How can a small protein hold on to a surface that is rich in methionine and other oily side chains, with only scattered charges? Such a site calls for close nonpolar fit, while any polar group that enters it needs a partner to make up for lost water. The target here is a bacterial methyltransferase, and the binder is an 84-residue helical minibinder. Structures and outcomes alike are computed predictions, with no measured affinities behind them.

Target sequence: MMALFWEAMYSISTFTARALGDSYDFAAHNRLLDVGGGQGAFPVELCRRYPHLSATVFDLPHVCDLAEDKIAESGMGNVLDTTAGDFLDAQPLPSGYDVILLSMILHDWDEASNRQLLAKCYAALPPGGAVVVCELVLNSERTGPPAAALMGMNMLIETEGGKNYSETEYTTWLLEAGFEQPRIVPLAAAGANAAIVAVRGK

Starting binder: SKAMRKRAVANIKKRIDAAEGVAKDVVDELYIINDILNDAVDTGDPDLIEEVLRRIVKIVKENPDDLQVMQIAWPQLMVVGELL

Backbone model:
Amino acid sequence: MMALFWEAMYSISTFTARALGDSYDFAAHNRLLDVGGGQGAFPVELCRRYPHLSATVFDLPHVCDLAEDKIAESGMGNVLDTTAGDFLDAQPLPSGYDVILLSMILHDWDEASNRQLLAKCYAALPPGGAVVVCELVLNSERTGPPAAALMGMNMLIETEGGKNYSETEYTTWLLEAGFEQPRIVPLAAAGANAAIVAVRGK
Amino acid sequence: SKAMRKRAVANIKKRIDAAEGVAKDVVDELYIINDILNDAVDTGDPDLIEEVLRRIVKIVKENPDDLQVMQIAWPQLMVVGELL
Repeated sequence: MMALFWEAMYSISTFTARALGDSYDFAAHNRLLDVGGGQGAFPVELCRRYPHLSATVFDLPHVCDLAEDKIAESGMGNVLDTTAGDFLDAQPLPSGYDVILLSMILHDWDEASNRQLLAKCYAALPPGGAVVVCELVLNSERTGPPAAALMGMNMLIETEGGKNYSETEYTTWLLEAGFEQPRIVPLAAAGANAAIVAVRGK
Repeated sequence: SKAMRKRAVANIKKRIDAAEGVAKDVVDELYIINDILNDAVDTGDPDLIEEVLRRIVKIVKENPDDLQVMQIAWPQLMVVGELL
């Protein structure tokens, strides 16, 4: 059961990663850190689409083992690796990356944890670096048709203890962490409906 | 009971096997699979849930570019994930 679950999750995540790669242009970036990257579906797909992009999956050790299997299967081992760590601890994130991806991560955690994680992302990025938050985003009023449509199509996700945050909440946290000009990029995808992109200035 | 669980497993397995033939398209098939998943969850039988999951995996892998398939399958997987 567990192996089948992960196989399905990888397949659907690959679909959403394609939607992200179609909707946001990673061509300006060189090194991506996928924080909480799981099996690595996003960086596998993004590195395939953007030949100059290299990436690192940052996750717990046993999750990195799963990602290494997928990296090997993809043939992307020359540009894609893993680094083990806990993004919720007090340690800095790895530096040397000009874009950080948080794909379907922040909805699992409370506001305090998310503020801390975004502060760690800001500190790890150089000036001009970007953070990309890929999530199921509610409108600022929590009342929009996108939320209602996703409820009808994803009836179990919103009731299973997850917390879907609004675009106002995400953009507020990004601005408080020091990021600038957060913008919302719509996605036609599964598990996420938007990428929120913000830049570390000086 | 043990006998009641075996009958429920057999019935759900027959519904899984028949779903492709009853459904008018893959989207309809996934909605039928969702009903079967709810019944499987109610039994608490991990072997039955695995059979439903195997069918979901097959549909997802056979339809890698279908937005509707992905959007319907995602919450089904979240239900399974909560049980793991």

The binder's third and fourth helices lie against the target's N-terminal stretch, from Met1 to Arg18, and reach the loop around its Ala189. Each step makes one mutation in the working design, the best so far, and is compared with it.

The binder's loop residue Asp65 forms a salt bridge with target Arg18. Does D65S leave binding intact? Yes, predicted binding is essentially untouched. Serine gives up the bridge and only grazes target Phe15, so the charge pair probably contributes little. The working design keeps Asp65.

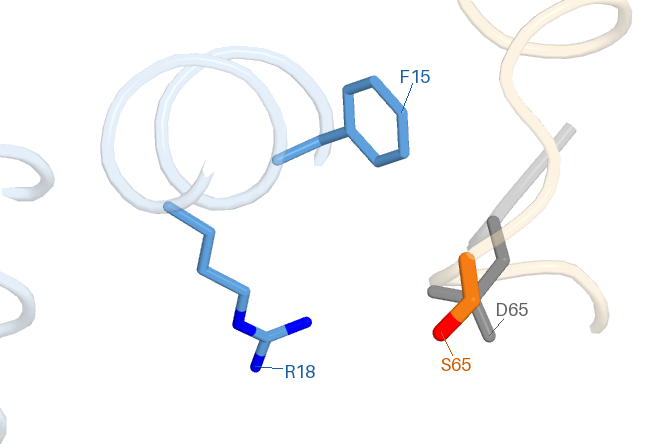
D65S near target Phe15 and Arg18, with the old side chain in gray, the new one in orange and target residues in blue. In every panel, a dashed line is a polar contact in that particular model; the description keeps to bonds found in a majority of the models.

Pro75, in the binder's fourth helix, has no lasting contact with the target. Would you expect P75A to loosen the binder's hold? No, the predicted hold tightens. Alanine packs against target Met153. Elsewhere, binder Leu77 gains target Phe5, and binder Pro46 takes up a contact with target Met1 as binder Leu84 loses one. Proline cannot donate a helical backbone hydrogen bond, so removing it may let the helix settle better. P75A joins the working design.

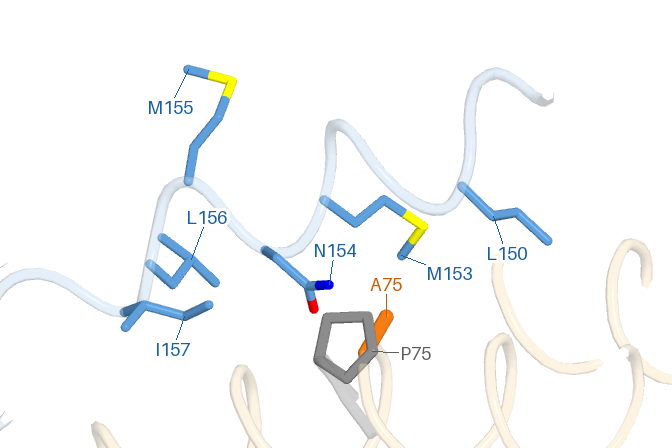
P75A beside the target stretch from Met153 to Ile157 and Leu150.

Next door, binder Trp74 nestles among target Met9, Ile12, Met104 and Gly191. Does W74F do anything to binding at all? Not really, it is predicted to be neutral. Phenylalanine trades Met104 for Met151 and keeps the rest, though the contacts of binder Ala75 with target Met153 and binder Leu84 with target Met2 lapse. Flexible methionines can probably adjust to a smaller ring. Trp74 stays.

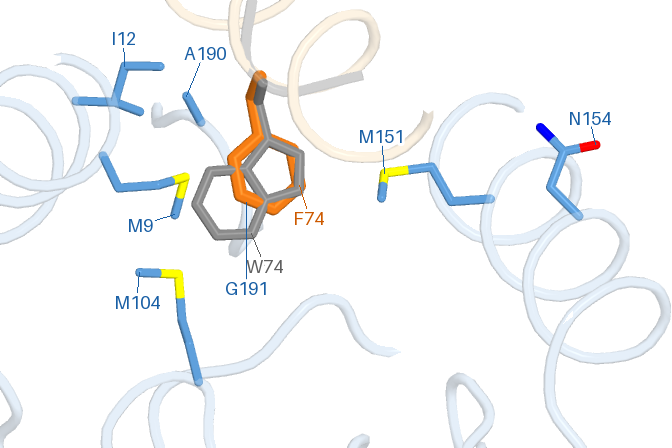
W74F among target Met9, Ile12, Met104, Met151 and Gly191.

Arg15, in the binder's first helix, makes no steady contact with the target. Is binding preserved with R15Q? Yes, the prediction is about the same. Glutamine makes no steady contact either, which likely explains why losing the charge matters so little. Arg15 remains.

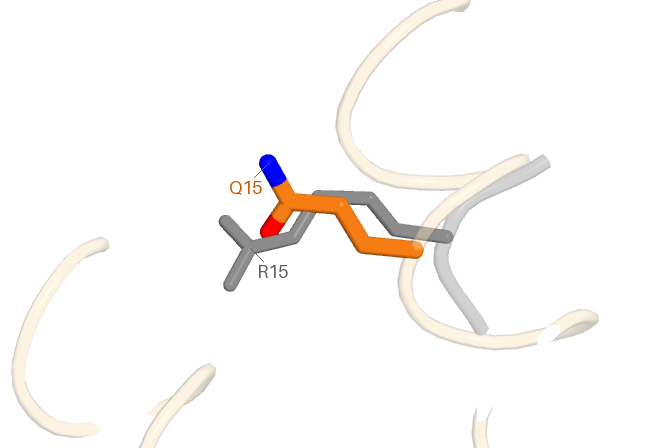
R15Q, with no target residue near enough to be drawn.

In the fourth helix, binder Gln71 hydrogen-bonds to the backbone of target Ala189 and rests on Ala190. Should Q71E weaken the grip? No, the modelled grip is much as before. Glutamate still rests on Ala190 but, lacking the amide donor, loses the hydrogen bond. That bond appears dispensable, and the mutation is not kept.

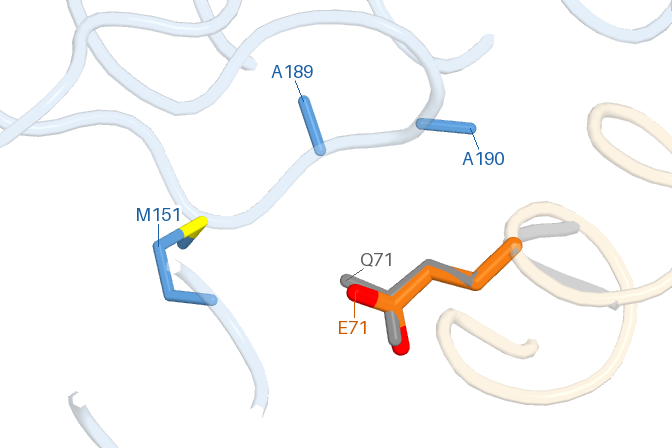
Q71E beside target Met151, Ala189 and Ala190.

Val60, in the binder's third helix, leans on target Ile12. Does V60A make any difference? Yes, it weakens predicted binding. Alanine no longer holds a contact with the target, and binder Pro46 and Ala75 lose target Met1 and Met153, respectively. Trimming the branched side chain probably leaves a gap over a hydrophobic residue. The working design retains Val60.

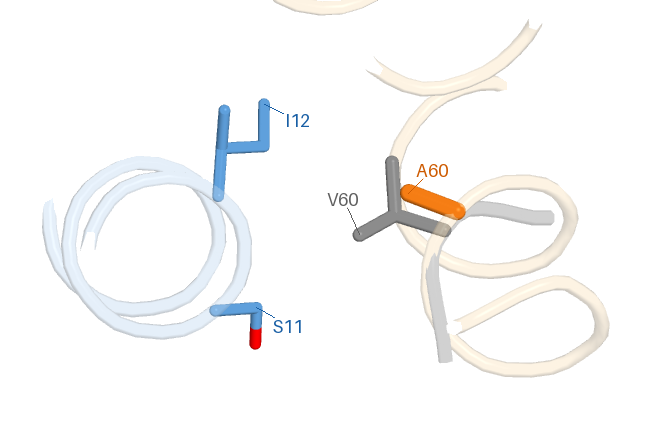
V60A opposite target Ser11 and Ile12.

Asn34, in the binder's second helix, just brushes target Met153. Does binding survive N34D? Yes, it is computed to be virtually unchanged. Aspartate makes no steady contact, and binder Ala75 also slips off Met153. This suggests that neither contact carries much weight. Asn34 stays.

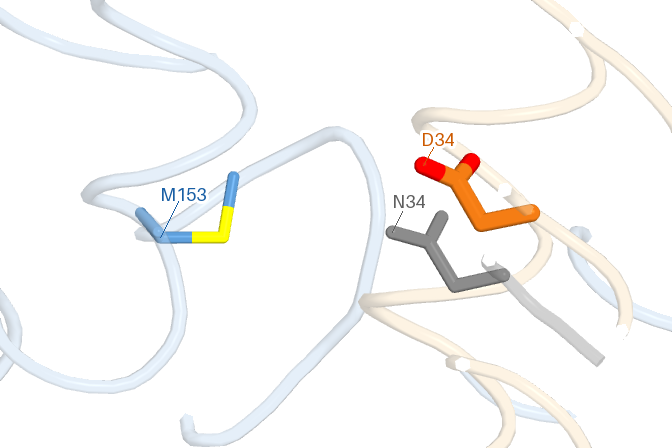
N34D near target Met153.

Binder Trp74 still sits against target Met9, Ile12, Met104 and Gly191. Would you expect W74Y to loosen the hold? No, the predicted hold is unchanged. Tyrosine exchanges Met104 for Met153 and keeps the other partners. Taken with phenylalanine, this suggests that the pocket accepts aromatic rings of different size and polarity. Tryptophan is retained.

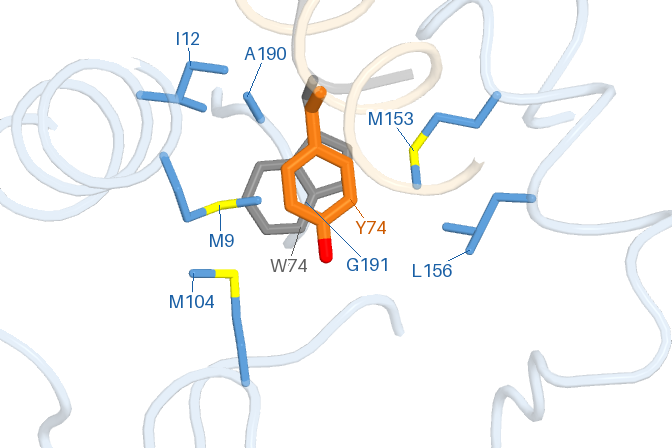
W74Y among target Met9, Ile12, Met104, Met153 and Gly191.

Binder Asp65 is still paired with target Arg18. Does D65A affect binding at all? Not really, according to the prediction. Like serine, alanine loses the salt bridge and only skims target Phe15. For a charge pair at the edge of an interface, water may be nearly as good a partner. Asp65 remains.

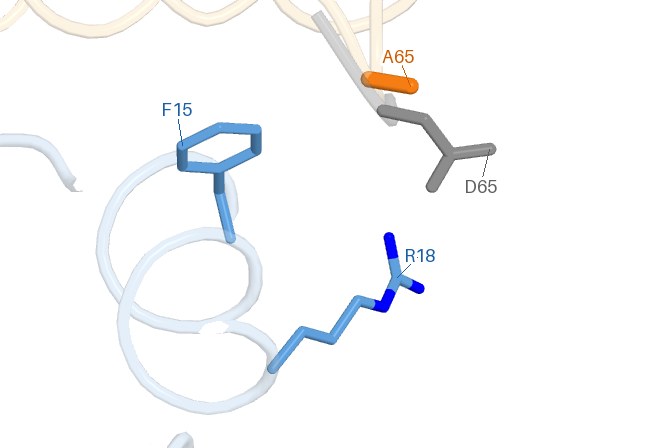
D65A near target Phe15 and Arg18.

Late in the fourth helix, binder Glu82 makes glancing contact with target Leu156. Does E82N leave binding intact? Yes, modelled binding hardly moves. Asparagine lies just within reach of target Glu158 and Thr159. Removing a negative charge near a glutamate might seem helpful, but the approach is probably too loose to matter. Glu82 stays.

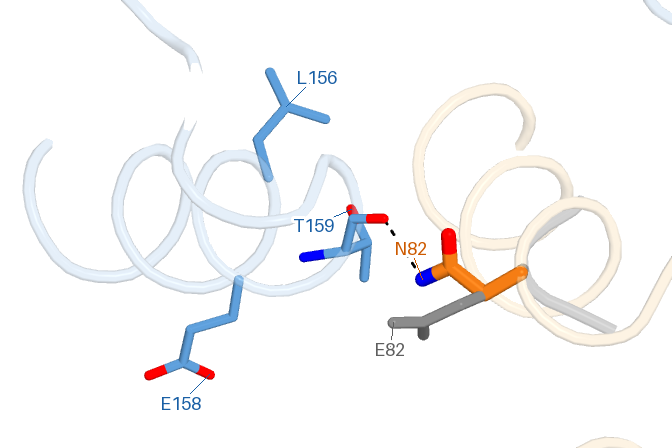
E82N near target Leu156, Glu158 and Thr159.

Pro46, early in the binder's third helix, rests against target Met1. Is P46S likely to slacken the grip? No, the computed grip holds steady. Serine also packs on Met1, while binder Ala75 loses target Met153. The proline ring does not seem necessary for this contact, and the working design is unchanged.

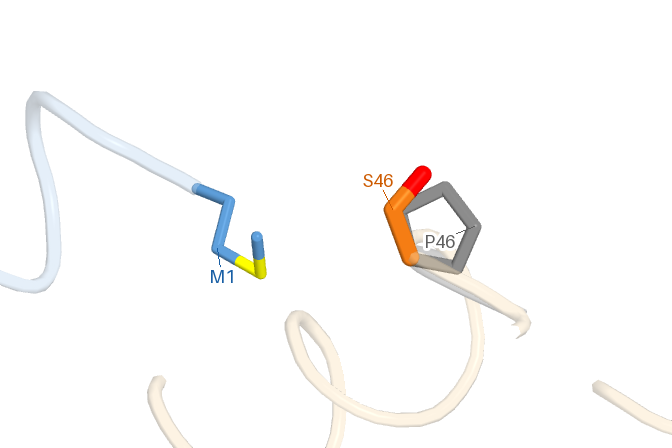
P46S beside target Met1.

Binder Ala75 packs against target Met153. Does A75G change anything? Not really, predicted binding is about level. Glycine loses that packing and only grazes target Met155. Since it does as well as alanine, the earlier gain probably comes more from removing proline than from adding a methyl contact. Ala75 is kept.

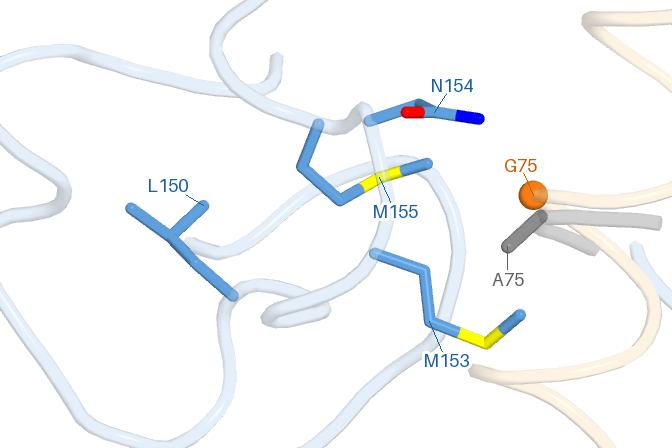
A75G beside target Leu150, Met153, Asn154 and Met155.

Ala8, in the binder's first helix, has no regular partner on the target. Does A8K leave binding intact? Yes, and it is predicted to improve it. Lysine forms a salt bridge with target Glu158. Elsewhere, binder Leu84 regains target Met1, while binder Pro46, Ala75 and Leu77 stop packing on target Met1, Met153 and Ile12, respectively. The long, positive side chain likely anchors the first helix to the target, although the shifts in packing may also contribute. A8K enters the working design.

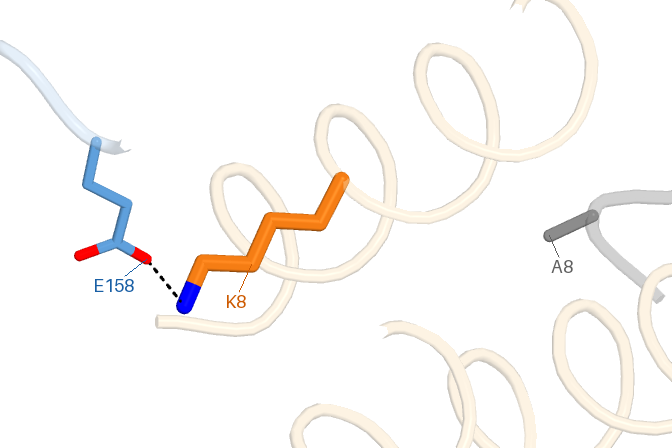
A8K and target Glu158, with the previous binder superimposed on the new pose.

In the third helix, binder Arg54 lies against target Leu4. Would you expect R54N to loosen the hold? No, the modelled hold is about the same. Asparagine still packs on Leu4, so the contact apparently needs neither arginine's length nor its charge. Arg54 stays.

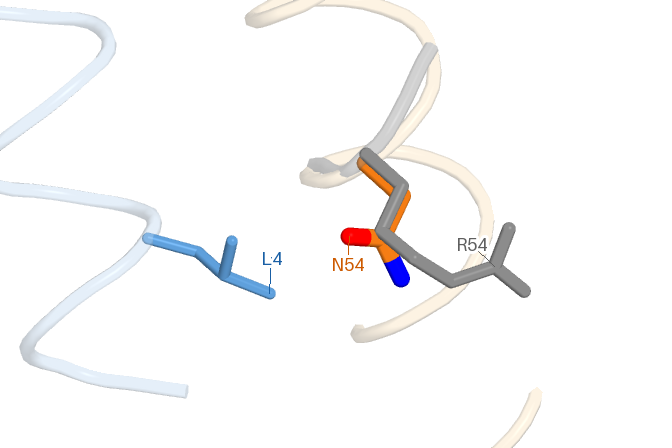
R54N beside target Leu4.

With Lys8 in place, binder Arg15 now packs on target Asn154 and hydrogen-bonds to its backbone. Does R15Q do anything in this setting? Not really, it is again predicted to be neutral. Glutamine loses the packing but keeps the hydrogen bond, for which its amide seems an adequate donor. Arg15 is retained.

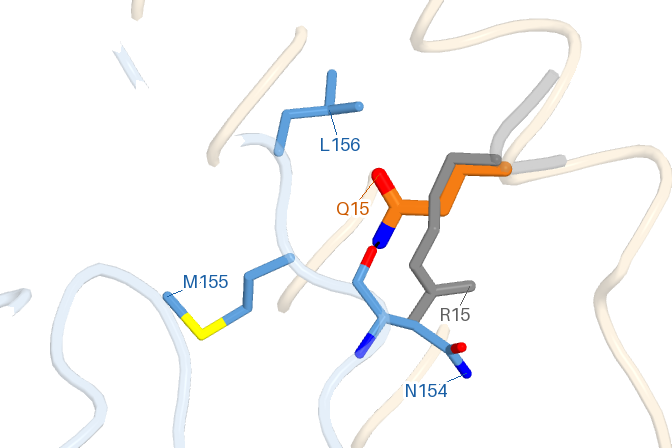
R15Q near target Asn154, Met155 and Leu156.

Binder Pro46 now only brushes target Met1. Is binding preserved with P46L? Yes, with essentially no predicted change. Leucine packs against Met1 and binder Arg15 gains target Met155, but binder Val57 loses target Leu4. The changes may cancel, or extra contact at this edge may be worth little. Pro46 remains.

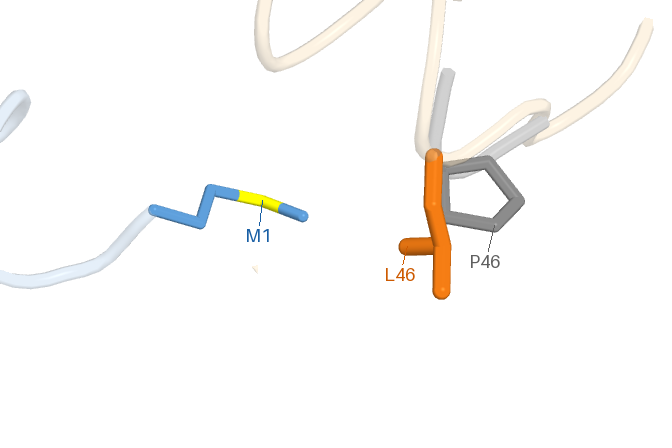
P46L beside target Met1.

Leu84, the binder's C-terminal residue, tucks against target Met1, Met2 and Phe5. Would you expect L84Q to loosen the hold? Yes, the predicted hold loosens. Glutamine keeps only Met2, and binder Leu53 also loses target Phe5. Binder Pro46 gains packing on target Met1, binder Glu50 a hydrogen bond to its backbone, and binder Leu77 packing on target Ile12, yet these do not compensate. A polar amide is probably a poor cover for this oily patch. Leu84 stays.

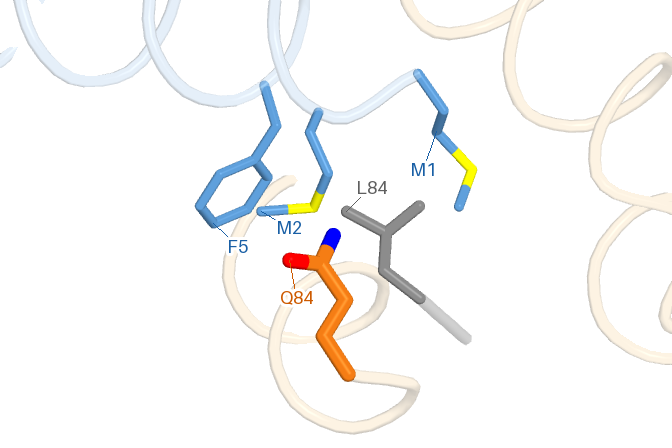
L84Q against target Met1, Met2 and Phe5.

The best design overall carries P75A+A8K. It is predicted to bind far better than the starting binder, and its interface is modelled with confidence.

Final binder: SKAMRKRKVANIKKRIDAAEGVAKDVVDELYIINDILNDAVDTGDPDLIEEVLRRIVKIVKENPDDLQVMQIAWAQLMVVGELL

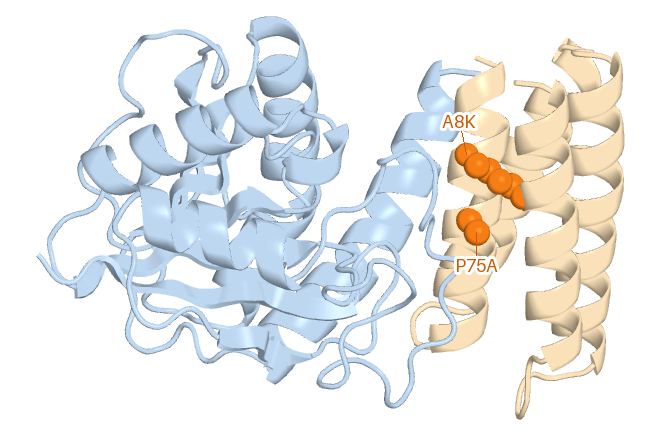
The final complex, with the target in pale blue, the binder in pale orange and the side chains that differ from the start as orange spheres.

What, then, does this target want? The predictions favor nonpolar cover for its N-terminal stretch, with binder Val60 on target Ile12 and binder Leu84 on target Met1, Met2 and Phe5. Binder Ile49, Leu53, Val57, Leu67, Met70, Leu77 and Met78 complete the hydrophobic face, though their individual worth is untested. At binder position 74, tryptophan, phenylalanine and tyrosine serve about equally, and only aromatics are tried there.

The predictions also favor alanine or glycine at binder position 75, and a lysine at position 8 that can reach target Glu158. The salt bridge from binder Asp65 and the hydrogen bond from Gln71 appear optional, and positions 15, 34, 46, 54 and 82 tolerate the substitutions tried. They argue against proline at 75, shrinking Val60 to alanine, and replacing Leu84 with a polar residue such as glutamine.